Researcher: A tyrosine sits on a loop of our target, the NADH oxidoreductase hcr from Enterobacterales, and a 94-residue minibinder is modelled against it.

The target, possibly one domain of the protein, is: MTMPTQQCPWRMQVHHIHQETPDVWTVSLLCHDYYPCQAGQYALVSVRNSADTLRAYTISSTPGVSEYITLTVRRIDDGAGSQWLTRDVKRGDYIWLSRCDG

The starting binder is: SNDENAKTPQEIVRAAKRRTEREVRKAGGKPSKDELKRILKDAARLLIRLAKKNGISDAEIKRMLAFLAAQYSRLLRRAGVSVDKMKRELAALI

The predicted pose of the binder on its target:
């Protein structure tokens, strides 16, 4: 699998998707390479693994403290990324992230 | 190529993973509890040495070691080793 854009070179495998509140979800991810990130930073997600649509989500875990990289996603109407992440992706799917920023 | 040339956190973790996987394979893919702890501690010592050689902070080294342990969480649980305890044991080697 080839990265959809050079901005999002980090391939992640979806492990679990959990609803925290009526409109907030946690997406748990596995990465085969060390992903130097800390909770509170954010990363861009390539929506539907496309080169054209990138959306920012908060990283809610720090590698080493948590077994998984976790994204906090608020599902909003018309939100391409939030709808895709919370409705369409499933365990075992691959998604692509940017490096962390913030 | 040569693990001793690893410089970045990513390269160093890859070197530690290669060593871990080679040793797990030598143990038949299903190392005992004690074998797995030894394998991971040896890989961690390589990681720590390379990281310190390249000026990586102790805080970052701790995160790299935690990532290393997490990569083998399935194997650790199969062998009856707590992943969190393994992380603490590896961090103690710093």
């Amino acid at each position: 699998m080839t990265m959809p854009t050079q901005q999002c070179p980090w391939r992640m495998q979806v492990h679990h998707i959990h609803q925290e509140t009526p409109d907030v979800w946690t997406v748990s991810l596995l990465c085969h390479d060390y992903y130097p990130c800390q909770a509170g930073q954010y990363a861009l997600v390539s929506v539907r693994n496309s080169a054209d649509t990138l959306r920012a989500y908060t990283i809610s875990s720090t590698p080493g403290v948590s077994e998984y990289i976790t994204l906090t996603v608020r599902r909003i109407d018309d939100g391409a990324g939030s709808q895709w992440l919370t409705r369409d992706v499933k365990r075992g799917d691959y998604i692509w992230l940017s490096r962390c920023d913030g | 190529s040569n693990d001793e040339n690893a410089k970045t956190p990513q390269e160093i973790v890859r070197a530690a993973k290669r060593r871990t996987e080679r040793e797990v394979r030598k143990a038949g893919g299903k190392p005992s509890k004690d074998e797995l702890k030894r394998i991971l501690k040896d890989a961690a010592r390589l990681l720590i040495r390379l990281a310190k050689k390249n000026g990586i902070s102790d805080a970052e080294i701790k995160r790299m070691l935690a990532f290393l342990a997490a990569q083998y969480s399935r194997l650790l649980r199969r062998a009856g080793v707590s992943v969190d305890k393994m992380k603490r044991e590896l961090a103690a080697l710093i």

How do they meet?

Modeller: Every structure and change in binding here is a computer prediction, with nothing measured at the bench. Binder helices 1 and 3 surround that tyrosine, Y34, and reach the target's W10, H32, D33, G64 and E67. Each step mutates the template, meaning the best design so far.

Researcher: The first step combines E60P, S73A and R77M in helix 3. E60 hydrogen-bonds to the target's Y34 and rests against it, while S73 and R77 make a hydrogen bond and a salt bridge with the target's E67. What happens?

Modeller: The variant underperforms in silico. P60 only grazes Y34, and A73 and M77 make no lasting contact. Lost polar bonds or proline's strain on the helix could be responsible, but the three mutations can't be separated.

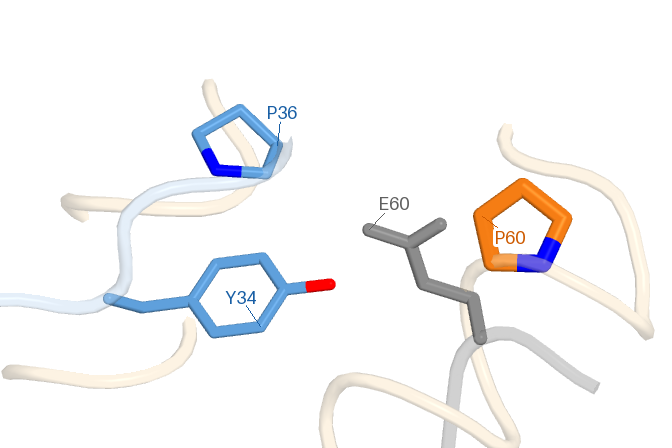
E60P beside the target's Y34 and P36, with the old side chain gray, the new one orange and target residues blue. Only one of the repeated predictions is pictured each time, with dashes for its possible hydrogen bonds; the description keeps to bonds found in a majority of the models.

Researcher: What about R14L, A66V and F67V together? In helix 1, R14 forms a salt bridge with the target's D33. In helix 3, A66 lies against the target's G64, and F67 against its D33 and Y34.

Modeller: They are predicted to weaken binding greatly, and no reliable pose emerges. Removing a charge pair and an aromatic ring at once may be too much, though no single mutation can be blamed.

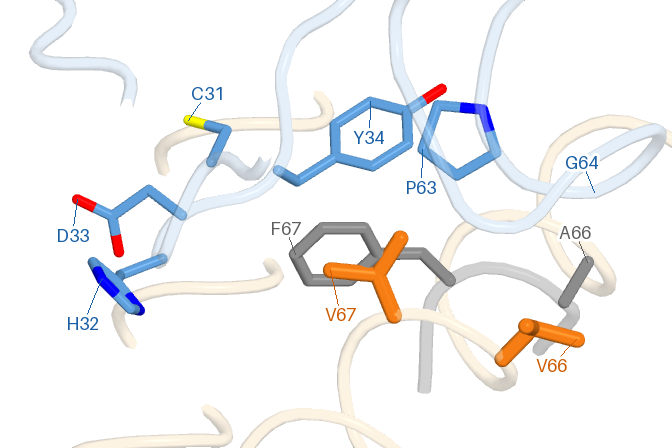
F67V and A66V near the target's D33, Y34, P63 and G64.

Researcher: And A66R alone, replacing that small contact with the target's G64?

Modeller: This one outperforms the start in silico and becomes the template. R66 still lies against G64, while the binder's Q10 gains a hydrogen bond to the Y34 backbone and its F67 reaches the target's P63. Glycine leaves room for a long neighbor, which may help the binder settle.

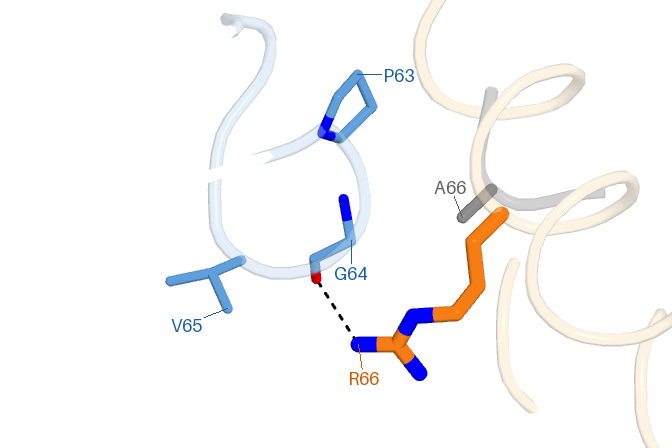
A66R alongside the target's P63, G64 and V65.

Researcher: Q10 in helix 1 now bonds to the backbone of the target's Y34. How does Q10T fare?

Modeller: It is expected to be a stronger binder, so T10 joins R66 in the template. Threonine keeps that bond and also nestles against the target's W10 and D33. A short, branched polar side chain seems to fit more snugly, even though the binder's Q71 loses a bond to the backbone of the target's C31.

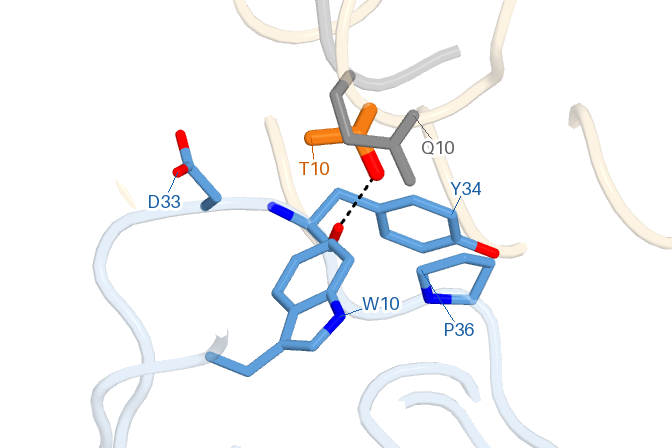
Q10T among the target's W10, D33, Y34 and P36.

Researcher: E60 still hydrogen-bonds to the target's Y34. What does E60M do?

Modeller: The mutation is computed to be strongly unfavorable. Methionine touches the ring but cannot replace the hydrogen bond, and the binder's R63 loses contact with the target's Q38. I infer that Y34 needs a polar partner on this side.

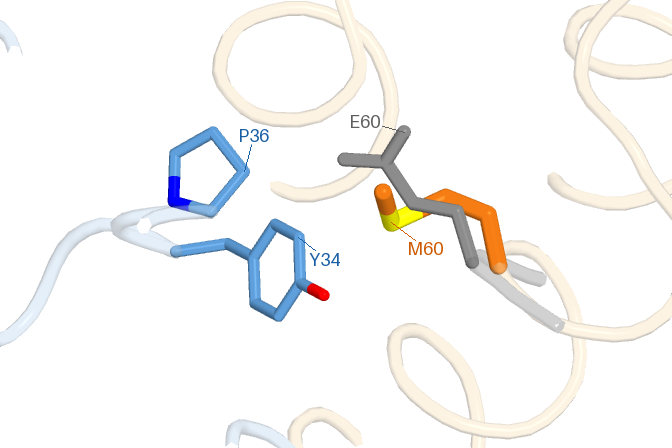
E60M next to the target's Y34 and P36.

Researcher: E21K reverses a charge in helix 1, where the glutamate has no stable contact with the target. Any effect?

Modeller: Predicted binding is essentially unchanged, and the template keeps E21. The lysine doesn't engage the target either, probably because it is too far away.

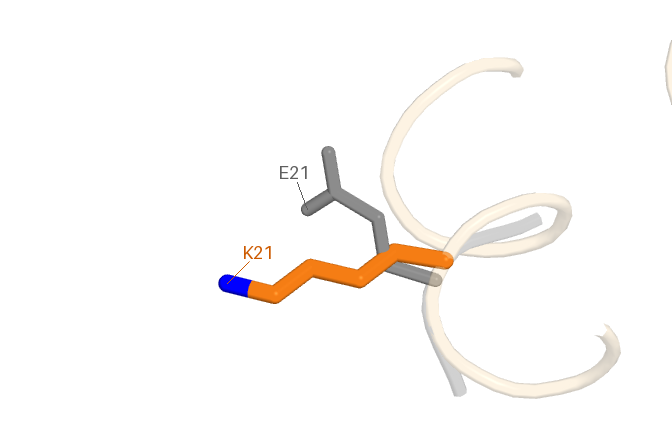
E21K, with no target residue close enough to draw.

Researcher: P9, early in helix 1, leans on the target's Y34. What comes of P9F?

Modeller: It is predicted to weaken binding. Yet F9 touches both Y34 and the target's P36, and the binder's D3 gains a salt bridge to the target's R99. Those contacts don't explain the loss, although proline's rigidity may be useful at the start of a helix.

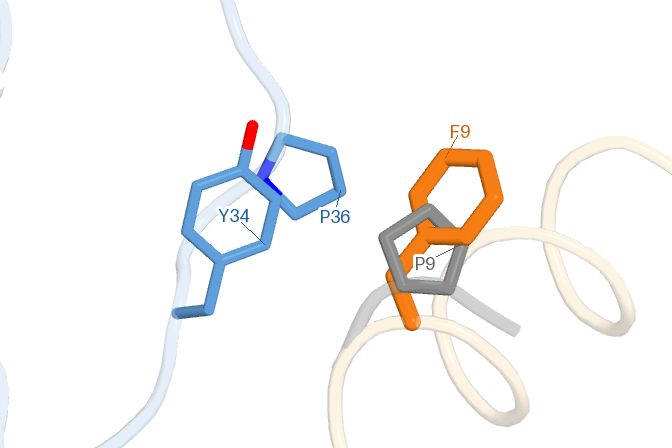
P9F by the target's Y34 and P36.

Researcher: Consider E60F, R63K and F67G. All three old residues meet the target's Y34, E60 through its hydrogen bond. R63 also touches the target's Q38, and F67 its D33.

Modeller: That variant underperforms badly in silico and has no dependable pose. It removes both a polar partner and a ring from around Y34, a plausible cause, but the share of each mutation is unknown.

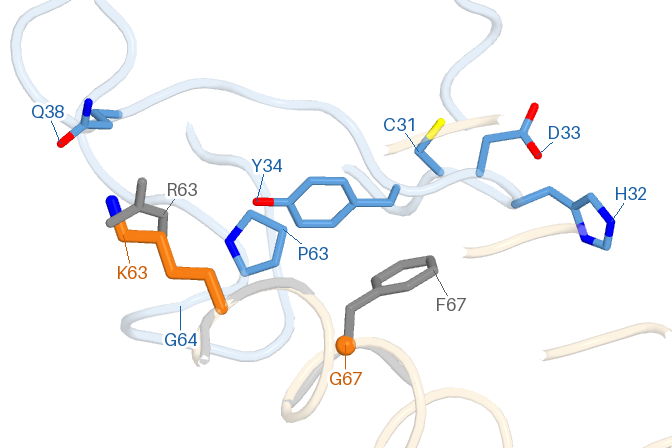
R63K and F67G overlaid on the template's pose, near the target's D33, Y34, Q38 and G64.

Researcher: L75 is in helix 3 but makes no persistent target contact. How about L75M?

Modeller: The two perform about equally in silico, so L75 stays. Methionine also remains clear of the target, and one hydrophobic side chain can likely stand in for the other.

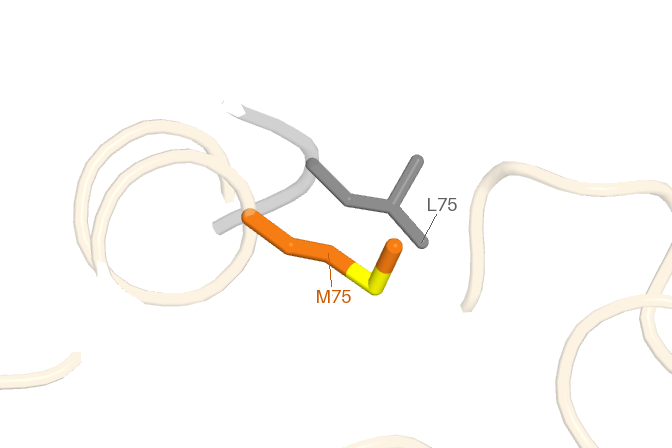
L75M, with no target residue within drawing range.

Researcher: And K85E, in helix 4, where the lysine likewise has no regular partner on the target?

Modeller: It is computed to be neutral and isn't kept. E85 finds no partner either, so charge here appears to matter little.

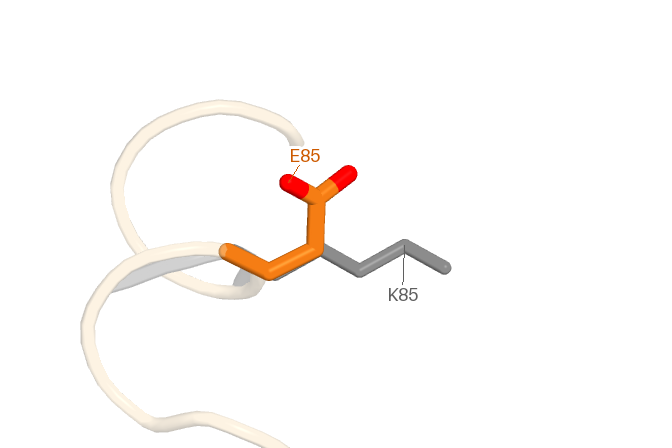
K85E, shown without target residues because none is nearby.

Researcher: Take V13L, E60D and F67S. V13 in helix 1 presses on the target's Y34, E60 bonds to it, and F67 covers it and the target's D33.

Modeller: Expect a much weaker binder, with no trustworthy placement on the target. Aspartate keeps the charge but has less reach, and serine cannot cover what a ring does. Either might matter, as might the leucine.

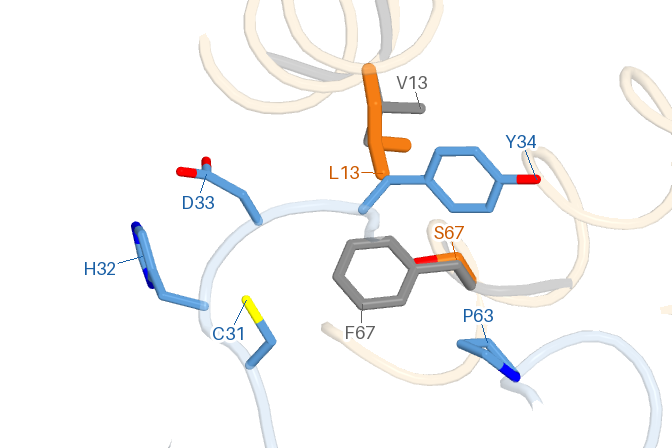
F67S and V13L overlaid on the template's pose, near the target's H32, D33, Y34 and P63.

Researcher: What if F67N is the only mutation, replacing that ring against the target's D33 and Y34?

Modeller: It is computed to be unfavorable. N67 still touches Y34 but not D33, and the binder's R66 loses a hydrogen bond that it makes in the template to the backbone of the target's G64. A small amide probably fills this space poorly.

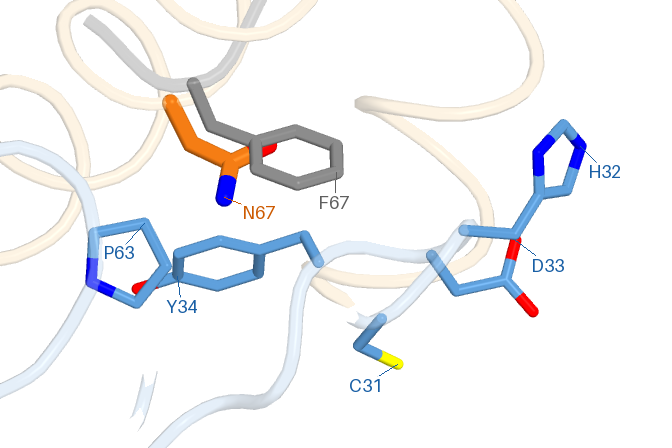
F67N facing the target's H32, D33, Y34 and P63.

Researcher: R14 holds the salt bridge to the target's D33. Where does R14K land?

Modeller: Level with the template in silico, so arginine stays. Lysine keeps the bridge and lies against D33, suggesting that either positive side chain serves. The bond from the binder's R66 to the target's G64 disappears here too, at no evident cost.

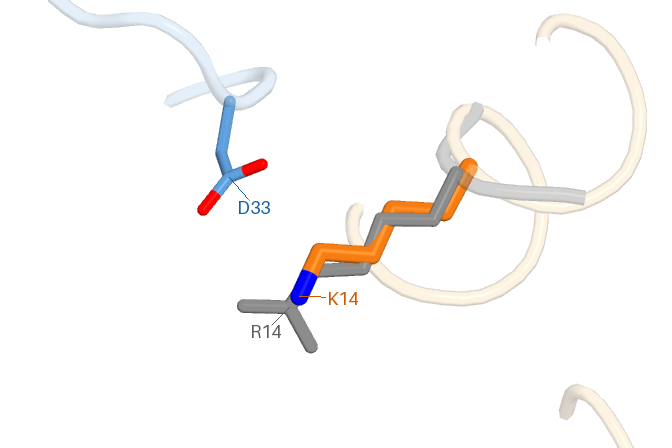
R14K opposite the target's D33.

Researcher: F67I puts a branched hydrophobic residue where the ring meets the target's D33 and Y34. What is the prediction?

Modeller: It is predicted to weaken binding sharply, leaving no credible pose. Since isoleucine fares worse than asparagine, hydrophobicity alone isn't enough. The site seems to favor a broad, flat ring, and branching near the backbone may fit especially badly.

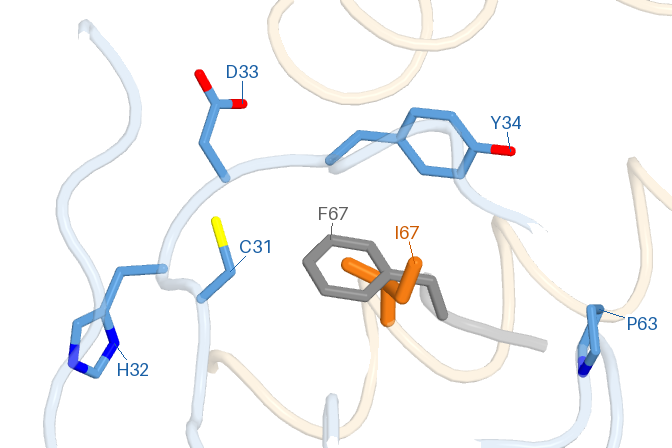
F67I near the target's H32, D33, Y34 and P63.

Researcher: How does V13F compare, given that the valine sits against the target's Y34?

Modeller: It is expected to bind about as well, and isn't adopted. F13 touches the target's D33 and Y34, the binder's R66 reaches the target's P63, and its F67 reaches the target's Y35 and I69. However, the binder's T10 loses its packing and backbone bond, so gains and losses may cancel.

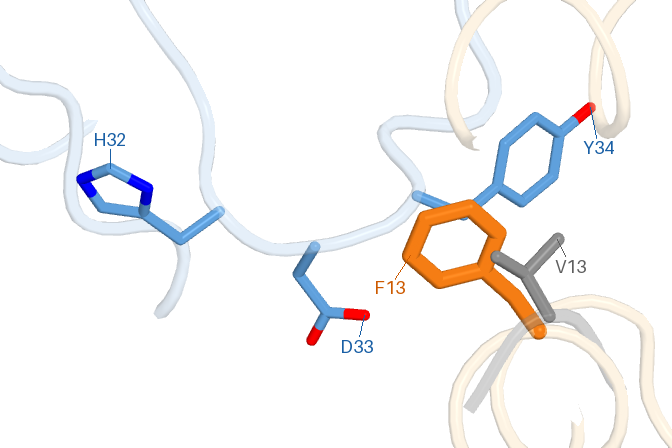
V13F beside the target's H32, D33 and Y34.

Researcher: Now N5Y, R63S and A70Y. N5 is in a loop with no steady hold on the target. In helix 3, R63 lies against the target's Y34 and Q38, and A70 just brushes its E67.

Modeller: Together they are predicted to strengthen binding, and all three enter the template. S63 both touches Y34 and hydrogen-bonds to it, Y70 spreads over the target's S66 and E67, and Y5 stays unengaged. The new bond and broader packing are plausible reasons, but neither is tested alone.

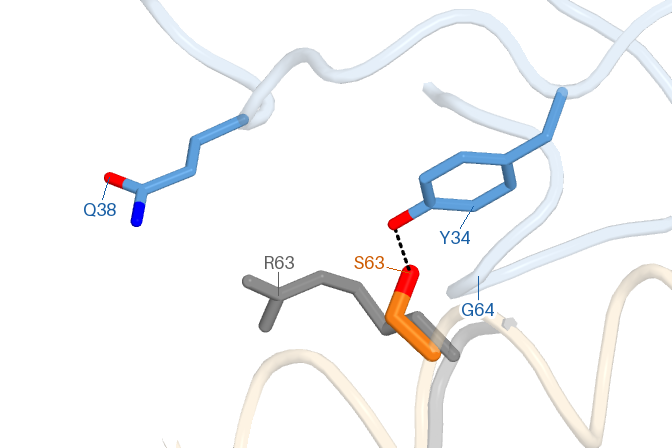
R63S with the target's Y34, Q38 and G64.

Researcher: Next door, the binder's M64 rests on the target's Y34. What does M64V give?

Modeller: A weaker binder, by prediction. Valine still reaches Y34, but the binder's S63 no longer nestles against it. A shorter, branched residue may disturb how helix 3 sits on the ring.

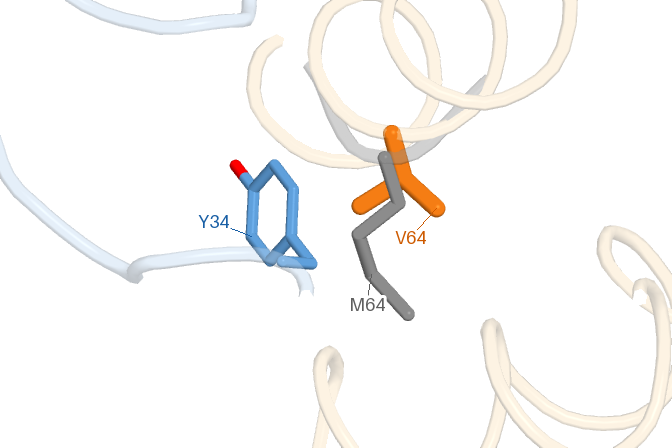
M64V against the target's Y34.

Researcher: The binder's R66 lies along the target's G64 and bonds to its backbone. And with R66K?

Modeller: No real change in binding is predicted, and R66 is retained. Lysine makes both contacts, so a long side chain with a hydrogen-bond donor at its tip appears sufficient.

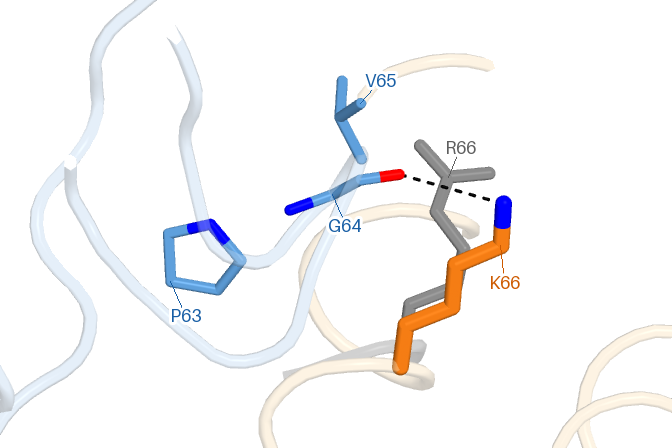
R66K along the target's P63, G64 and V65.

Researcher: What about V13M, at the valine touching the target's Y34?

Modeller: It underperforms the template in silico. M13 keeps that contact, but the binder's S63 loses its packing on Y34. Bulk alone is an unlikely cause, since phenylalanine is tolerated in the earlier template. Methionine may instead shift the fit around the ring.

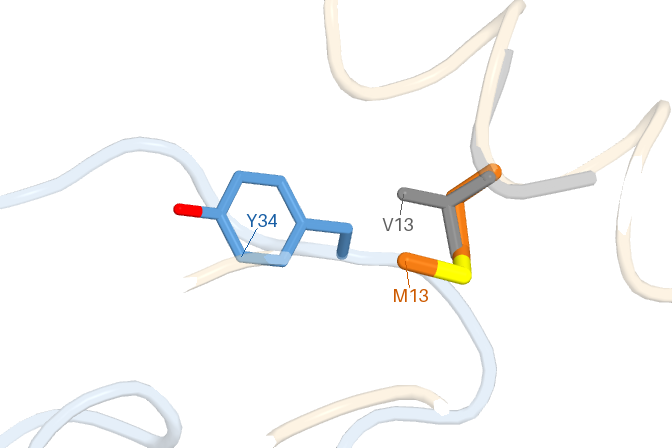
V13M next to the target's Y34.

Researcher: Which design comes out best overall?

Modeller: The one carrying N5Y, Q10T, R63S, A66R and A70Y. It outperforms the start by a wide margin in silico, with a confidently modelled interface.

Its sequence is: SNDEYAKTPTEIVRAAKRRTEREVRKAGGKPSKDELKRILKDAARLLIRLAKKNGISDAEIKSMLRFLAYQYSRLLRRAGVSVDKMKRELAALI

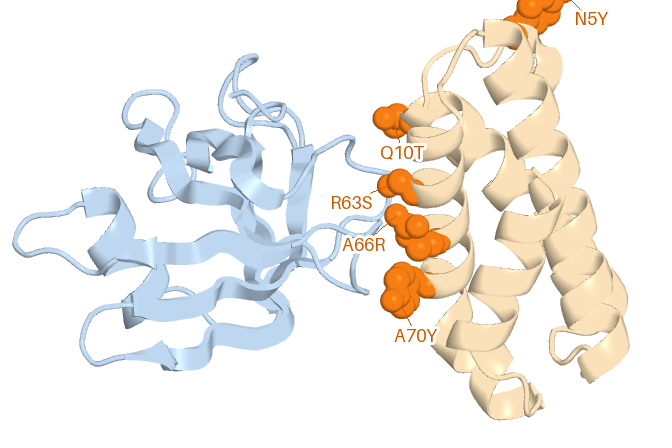
The final complex, with the target pale blue, the binder pale orange and side chains that differ from the start as orange spheres.

Researcher: So what does this target want from a binder?

Modeller: The predictions favor enclosing the target's Y34 with the binder's P9, V13, M64 and especially the ring of F67, plus a hydrogen-bond partner. E60 supplies that bond in earlier templates, and S63 in the best design.

Along the same target loop, they favor a compact polar T10 bonding to the Y34 backbone and arginine or lysine at binder position 14 for D33, with the binder's K17 bonding to the H32 backbone. On the other loop, arginine or lysine at binder position 66 suits the target's G64, while Y70 and S73 meet its E67, though their separate value is untested.

The predictions argue against replacing the binder's F67 with a smaller or branched residue, leaving Y34 without its polar partner, or using phenylalanine at binder position 9, methionine at 13 or valine at 64. The mutations tried at positions 21, 75 and 85, away from the interface, make little computed difference.